# Mutational analysis of a minibinder against a metal-sulfur cluster biosynthetic enzyme

The starting design was an 82-residue minibinder that laid its second and third helices against a surface, formed mostly by loops, of a metal-sulfur cluster biosynthetic enzyme. All structures and binding effects described here were computed, and none was measured experimentally.

Target sequence: MVTKEDVMEVLKKCYDPEIPINIVDLRLVYDVDVEGDQANIKMTLTTPGCPMAAMILDNIKQKVESIDGIKKAEIELVWDPPWTPDRISKNAKND

Starting design: SLAERAERLLRRELRYLQRAYRDLRNGEASPEDKDEWRRAANEIMAILQRIWPYLSPEGQRVLRRVERMVIMVVLEILRNEQ

A model of the two together, with the target as the first chain:
């Protein structure tokens, strides 16, 4: 059974190609839920309207859908609360 | 023009953050400097989030460089606190 922790480990391998830190350590992921074979991801980006947004989200979707037991990943992109640099934690060094 | 003024602002912030990053890397940052740069990083990011729709493609490329440096400065401050 795929857990949300399994999904989080995959998300730690995803990043905005312009930023040298993964999206989990950057605190872009607000919530992860797994319902059967579907992963639901609530996340943001550092700047609204990033021209790379679609590519970044597609890459994340593909990596999560590659998890054995996951058939579909849905990403809800949210802008409230807006991301701030204060969200970055000391655990960002895990990379 | 507005686009040119916005780009000049972004380049000033980029240079400011690059100097801060260098000082942090070299162990030359006081606690007061780190507090200032943490506040500046948040202020700069808020500006980036408001101005991005008004920038030319070149301005957006500079914005991404500033964004990267905001993150690099914050990470280096956190590393220095250990």
């Amino acid at each position: 059974m795929v857990t949300k922790e399994d999904v989080m480990e995959v998300l730690k391998k995803c990043y905005d190609p312009e930023i040298p830190i993964n999206i989990v350590d950057l605190r872009l992921v607000y919530d992860v839920d797994v319902e059967g074979d579907q992963a639901n991801i609530k996340m943001t980006l550092t700047t609204p309207g990033c021209p790379m947004a679609a590519m970044i989200l597609d890459n994340i979707k593909q990596k999560v859908e590659s998890i054995d037991g996951i058939k579909k990943a849905e990403i809800e992109l949210v802008w409230d609360p807006p991301w701030t640099p204060d969200r970055i934690s000391k655990n960002a060094k895990n990379d | 023009s507005l686009a040119e003024r916005a780009e000049r602002l972004l380049r000033r912030e980029l240079r400011y953050l690059q100097r801060a990053y260098r000082d942090l890397r070299n162990g030359e940052a006081s606690p007061e400097d780190k507090d200032e740069w943490r506040r500046a990083a948040n202020e700069i990011m808020a500006i980036l989030q408001r101005i991005w729709p008004y920038l030319s493609p070149e301005g957006q490329r500079v914005l991404r460089r500033v964004e990267r440096m905001v993150i690099m400065v914050v990470l280096e401050i956190l590393r220095n606190e250990q």

From helix 2, binder Asn42, Met45, Gln49 and Trp52 met the target segments Thr46–Gly49 and Trp83–Asp86. Helix 3 stretched from target Asp16, paired with binder Arg64, across a nonpolar patch to target Ile88. All mutations were made in the binder.

## 1. Glu67 to Leu and Leu78 to Asp

In helix 3, Glu67 hydrogen-bonded to target Thr46 and Thr47, while Leu78 rested against target Ile88. Replacing both was predicted to weaken binding, so the starting design remained the current lead. Leu67 touched target Ile19 and Thr46, and Asp78 hydrogen-bonded to target Ser89. Losing either the threonine hydrogen bonds or the nonpolar contact could have been responsible.

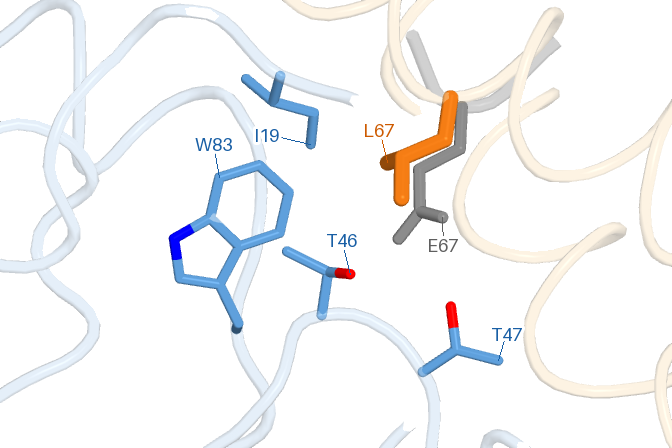
Glu67 to Leu (old side chain gray, new orange), with target Ile19, Thr46, Thr47 and Trp83 in blue. Dashes in these pictures mark polar contacts in a single prediction; some don't hold up in repeat predictions, and the text doesn't count them.

## 2. Glu67 to Tyr

The glutamate bridging target Thr46 and Thr47 was next changed alone. By the model, this variant was far less likely to bind, and it was dropped. No reliable binding arrangement emerged, but a bulky ring plausibly could not replace a carboxylate that accepts hydrogen bonds from both threonines.

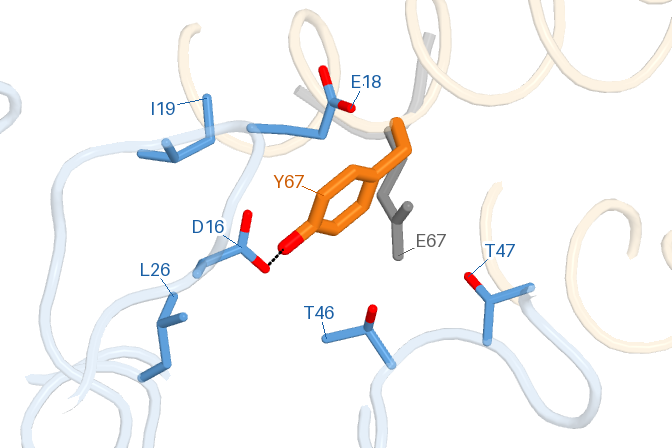
Glu67 to Tyr, with target Ile19, Thr46 and Thr47.

## 3. Leu75 to Val

Leu75 in helix 3 contacted target Ile21. The valine variant was expected to be a stronger binder and became the current lead. Val75 kept that contact and added target Ala92, suggesting that a shorter nonpolar side chain fitted better between them.

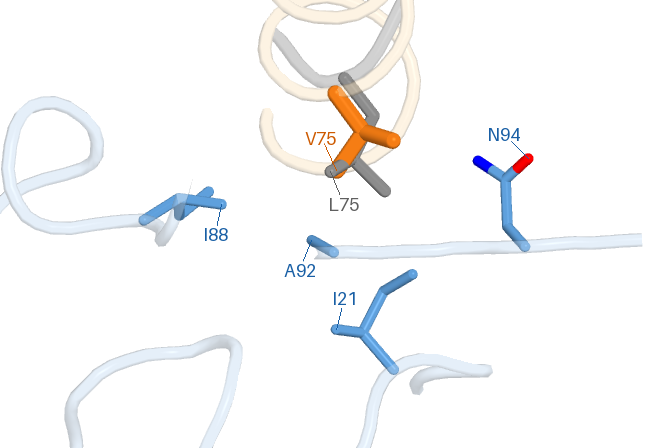
Leu75 to Val, near target Ile21, Ile88 and Ala92.

## 4. Asn42 to Glu and Val74 to Ile

Asn42 in helix 2 touched target Pro85 and hydrogen-bonded to Asp86; Val74 in helix 3 met target Ile88. The pair was predicted to destabilize the complex and was not kept. Ile74 preserved its contact, whereas Glu42 only grazed its partners. Repulsion from target Asp86 was a likely cause, though neither mutation was tested alone.

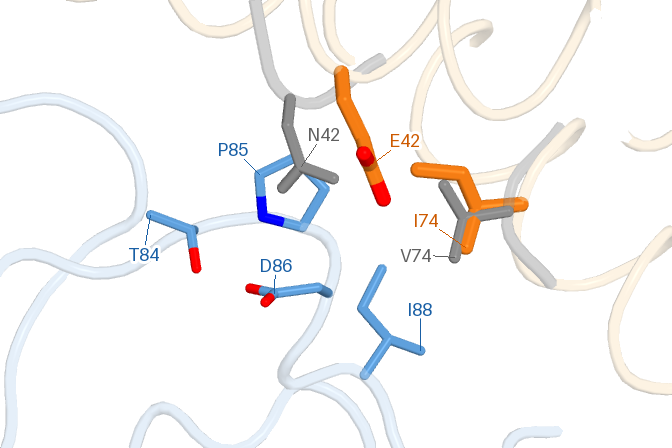
Asn42 to Glu and Val74 to Ile, with target Pro85, Asp86 and Ile88.

## 5. Leu63 to Phe and Val75 to Leu

Leu63 in helix 3 had no persistent target contact, and Val75 lay against target Ile21 and Ala92. Predicted to be severely damaging, the combination was discarded. Phe63 reached target Thr47, but Leu75 lost target Ala92 and binder Arg79 lost target Lys93. Undoing the valine mutation probably contributed; the phenylalanine's share was unresolved.

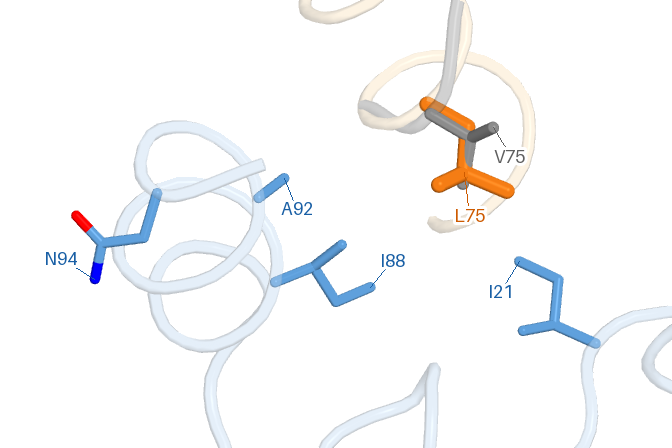
Val75 to Leu, beside target Ile21 and Ala92.

## 6. Gln49 to Leu

Gln49 in helix 2 hydrogen-bonded to the backbone of target Thr46 and Trp83. Leucine was predicted to weaken binding, so glutamine stayed. Leu49 lay against target Thr47 and Pro48, and binder Trp52 lost its contact with that threonine. Nonpolar packing apparently could not compensate for removing the amide that satisfied the target backbone.

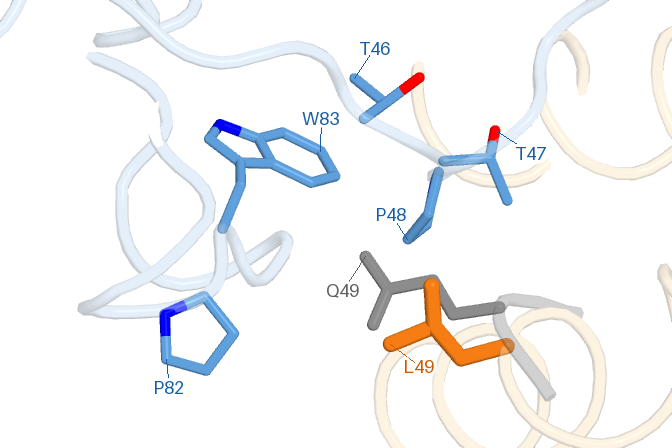
Gln49 to Leu, with target Thr46, Thr47, Pro48 and Trp83.

## 7. Met45 to Ile

Met45 in helix 2 touched target Thr46, Trp83 and Pro85. The mutation was predicted to stabilize the complex and was carried forward. Ile45 retained target Trp83 and Pro85, and binder Ala41 replaced Asn42 against that proline. A compact, less flexible side chain may have suited these two rings better.

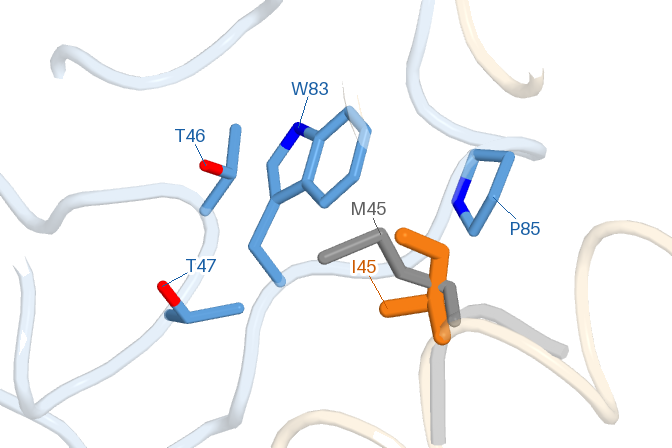
Met45 to Ile, facing target Thr46, Trp83 and Pro85.

## 8. Tyr21 to Lys and Leu78 to Glu

Tyr21 in helix 1 made no lasting target contact, while Leu78 covered target Ile88. This variant was expected to be a much weaker binder and was set aside. Glu78 met target Ser89 and Ala92 instead, and binder Glu67, Val70 and Ile71 all lost packing contacts. The charge at position 78 may have unseated helix 3, although Lys21 could also have mattered.

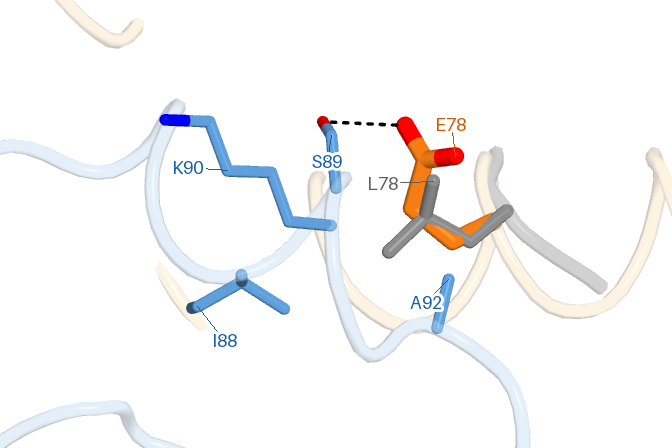
Leu78 to Glu, with target Ile88, Ser89 and Ala92.

## 9. Glu32 to Ala

Glu32 in helix 2 lay away from the target. Alanine was predicted to be tolerated, with little change, and the current lead stood. Ala32 also lacked target contacts, which probably explained the result.

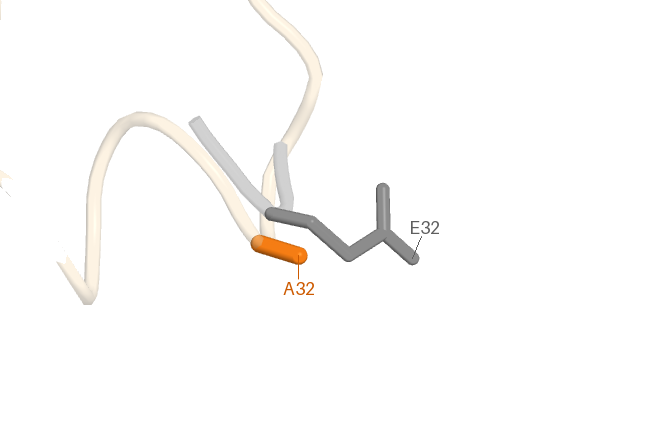
Glu32 to Ala, with no target residue close enough to show.

## 10. Leu78 to Tyr

Leu78, a partner of target Ile88, was now mutated alone. Tyrosine was predicted to weaken binding greatly and was rejected. It contacted target Ala92 instead, and binder Ile71 also lost target Ile88. Like aspartate and glutamate, tyrosine gave up the original contact, suggesting a need for leucine's aliphatic shape.

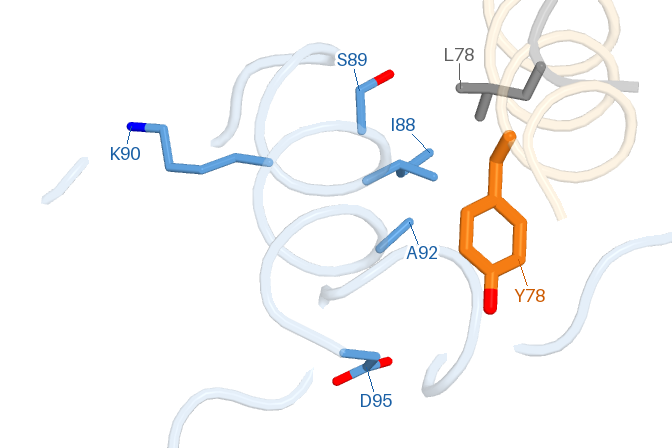
Leu78 to Tyr, near target Ile88, Lys90 and Ala92.

## 11. Ala3 to Pro and Gln60 to Met

Neither Ala3 in helix 1 nor Gln60 in helix 3 consistently touched the target. Together the mutations were predicted to be advantageous, and both entered the current lead. Pro3 stayed out of contact, Met60 brushed target Gly49, Cys50 and Pro51, and binder Leu63 gained target Thr47. These modest changes did not clearly explain the gain or assign it to either mutation.

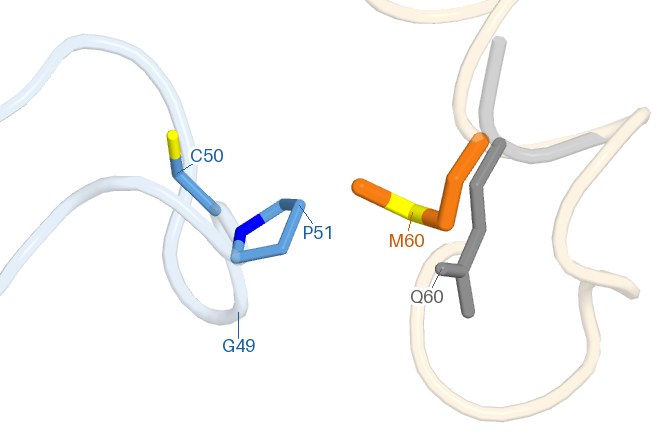
Gln60 to Met, beside target Gly49, Cys50 and Pro51.

## 12. Ile45 to Val

Ile45 sat against target Trp83 and Pro85. By the model, the valine variant was about as likely to bind, and isoleucine was retained. Val45 reached both rings, so either β-branched residue appeared sufficient.

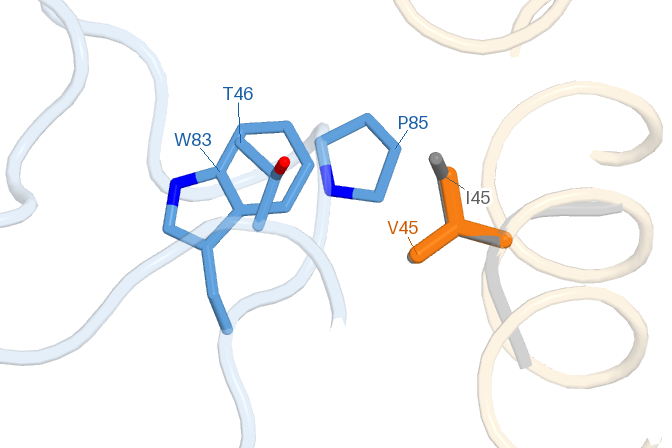
Ile45 to Val, with target Thr46, Trp83 and Pro85.

## 13. Ala41 to Val and Arg68 to Tyr

Ala41 in helix 2 touched target Pro85, and Arg68 in helix 3 skimmed target Glu18 and Pro20. The pair was predicted to be roughly neutral and was not adopted. Val41 kept its contact and Tyr68 settled on target Pro20. Lost hydrogen bonds from binder Asn42 and Gln82 may have offset the added packing.

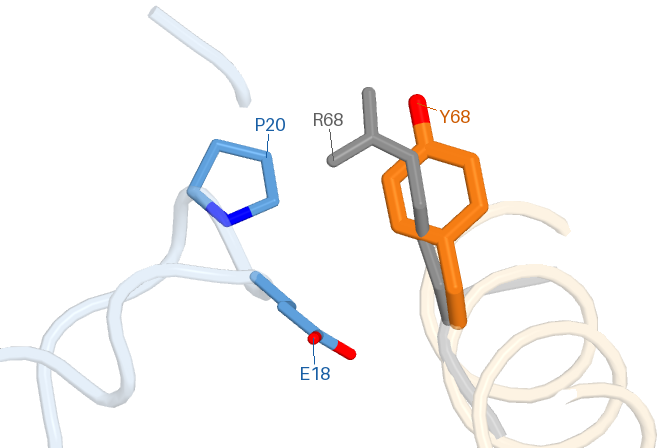
Arg68 to Tyr, near target Glu18 and Pro20.

## 14. Val75 to Asp

In the current lead, Val75 contacted target Ile21. Aspartate was predicted to be damaging, so valine remained. Asp75 still touched that isoleucine, presumably at the cost of holding a charge against a nonpolar surface.

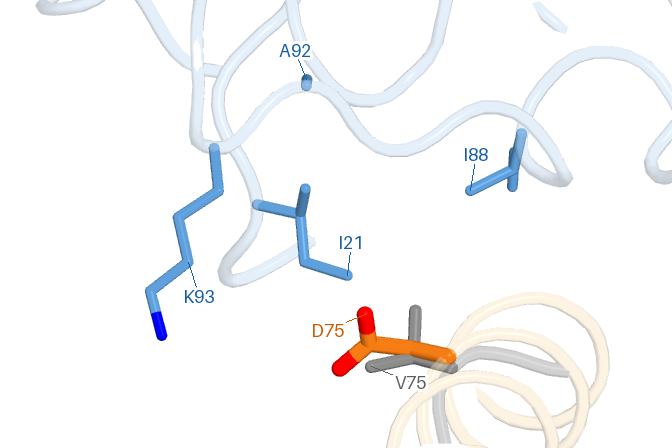
Val75 to Asp, with target Ile21, Ile88 and Ala92.

## 15. Asn42 to Lys and Gln82 to Asn

Asn42 hydrogen-bonded to target Asp86, and the C-terminal Gln82 to the backbone of target Lys90. Predicted binding was essentially unchanged, and neither mutation was kept. Lys42 touched target Pro85 and formed a salt bridge with Asp86, while Asn82 disengaged. The ion pair may have substituted for the hydrogen bonds.

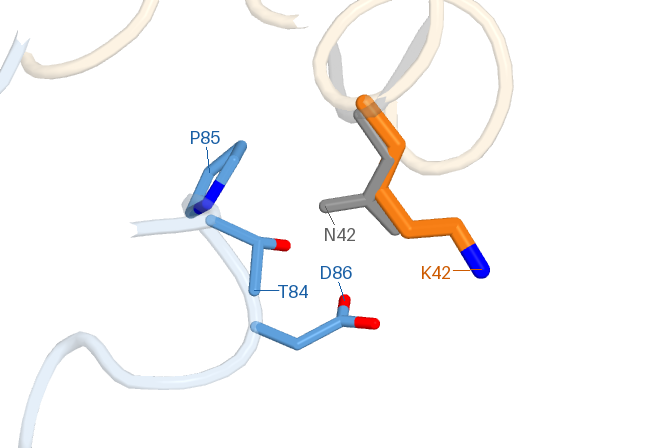
Asn42 to Lys, facing target Thr84, Pro85 and Asp86.

## 16. Ile71 to Trp

Ile71 in helix 3 nestled among target Ile19, Leu26, Trp83 and Ile88. Tryptophan was predicted to destabilize the complex severely and was discarded. The binder could not be placed with confidence, leaving new contacts unknown, but the indole was probably too large for this hydrophobic site.

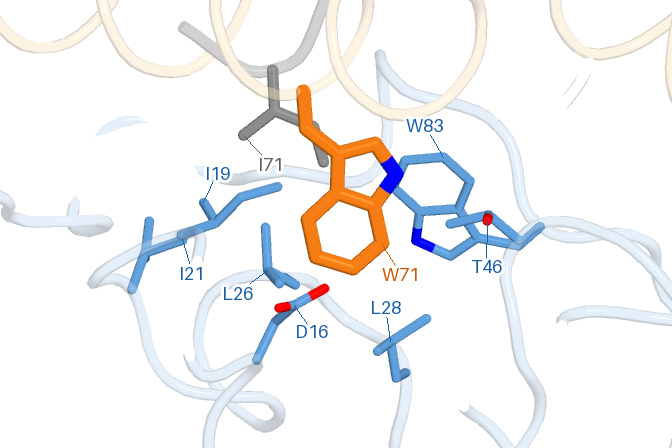
Ile71 to Trp, with target Ile19, Leu26 and Trp83.

## 17. Pro53 to Lys

Pro53 in helix 2 had no regular target partner. The variant was expected to bind about equally well, leaving the current lead in place. Lys53 found no partner either, consistent with a position outside the interface.

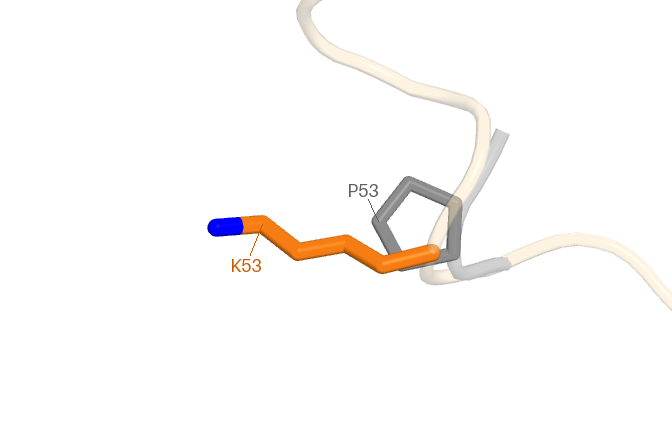
Pro53 to Lys, with no target residue near enough to draw.

## 18. Ile45 to Phe and Met60 to Val

Ile45 contacted target Trp83 and Pro85, while Met60 lightly touched target Gly49–Pro51. A much weaker binder was expected from this pair, which was not retained. Phe45 added target Thr46 and Thr84, and Val60 grazed only target Pro51. Binder Ala41 and Gln49 lost packing contacts, suggesting that the ring displaced helix 2, though Val60 may have contributed.

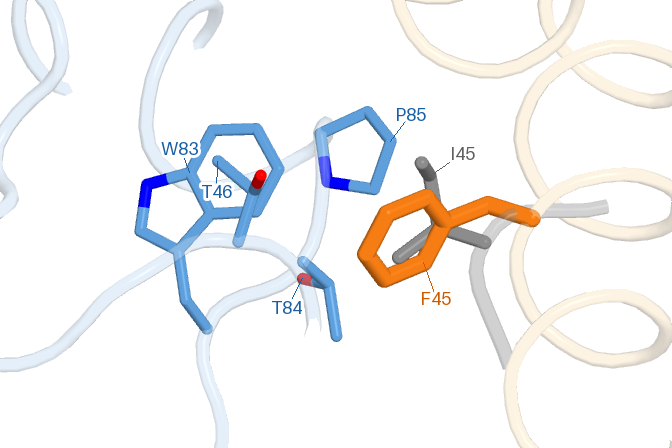
Ile45 to Phe, with target Thr46, Trp83, Thr84 and Pro85.

## Final design and target preferences

The best design was variant 11, combining Ala3 to Pro, Met45 to Ile, Gln60 to Met and Leu75 to Val. It was expected to be a far stronger binder than the starting design, and its interface was modelled with confidence.

Final design: SLPERAERLLRRELRYLQRAYRDLRNGEASPEDKDEWRRAANEIIAILQRIWPYLSPEGMRVLRRVERMVIMVVVEILRNEQ

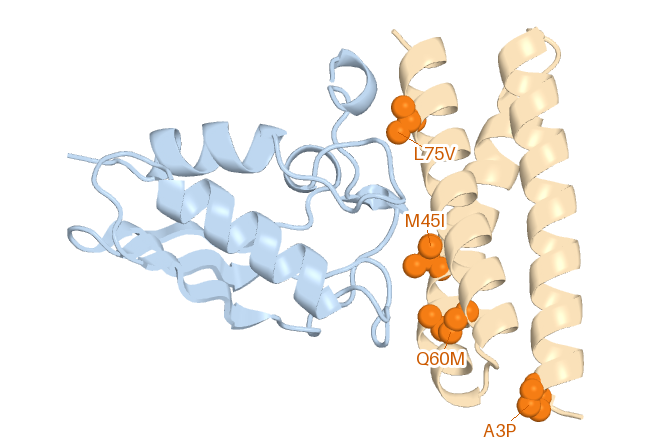
The final complex, with the target pale blue, the binder pale orange and side chains differing from the start as orange spheres.

The predictions favored aliphatic side chains of moderate size: binder Ile71 among target Ile19, Leu26, Trp83 and Ile88; isoleucine or valine at binder position 45 against target Trp83 and Pro85; binder Val75 against target Ile21; and binder Leu78 against target Ile88.

They also favored polar partners around this core: binder Glu67 for target Thr46 and Thr47, binder Gln49 for the target backbone, and asparagine or possibly lysine at binder position 42 for target Asp86. Binder Trp52 and Arg64 also lined the interface but were never varied.

The model disfavored large aromatic residues at binder positions 67, 71 and 78, aspartate at 75 and leucine at 49. Paired mutations suggested, less firmly, avoiding phenylalanine at 45, leucine at 67 and acidic residues at 42 and 78.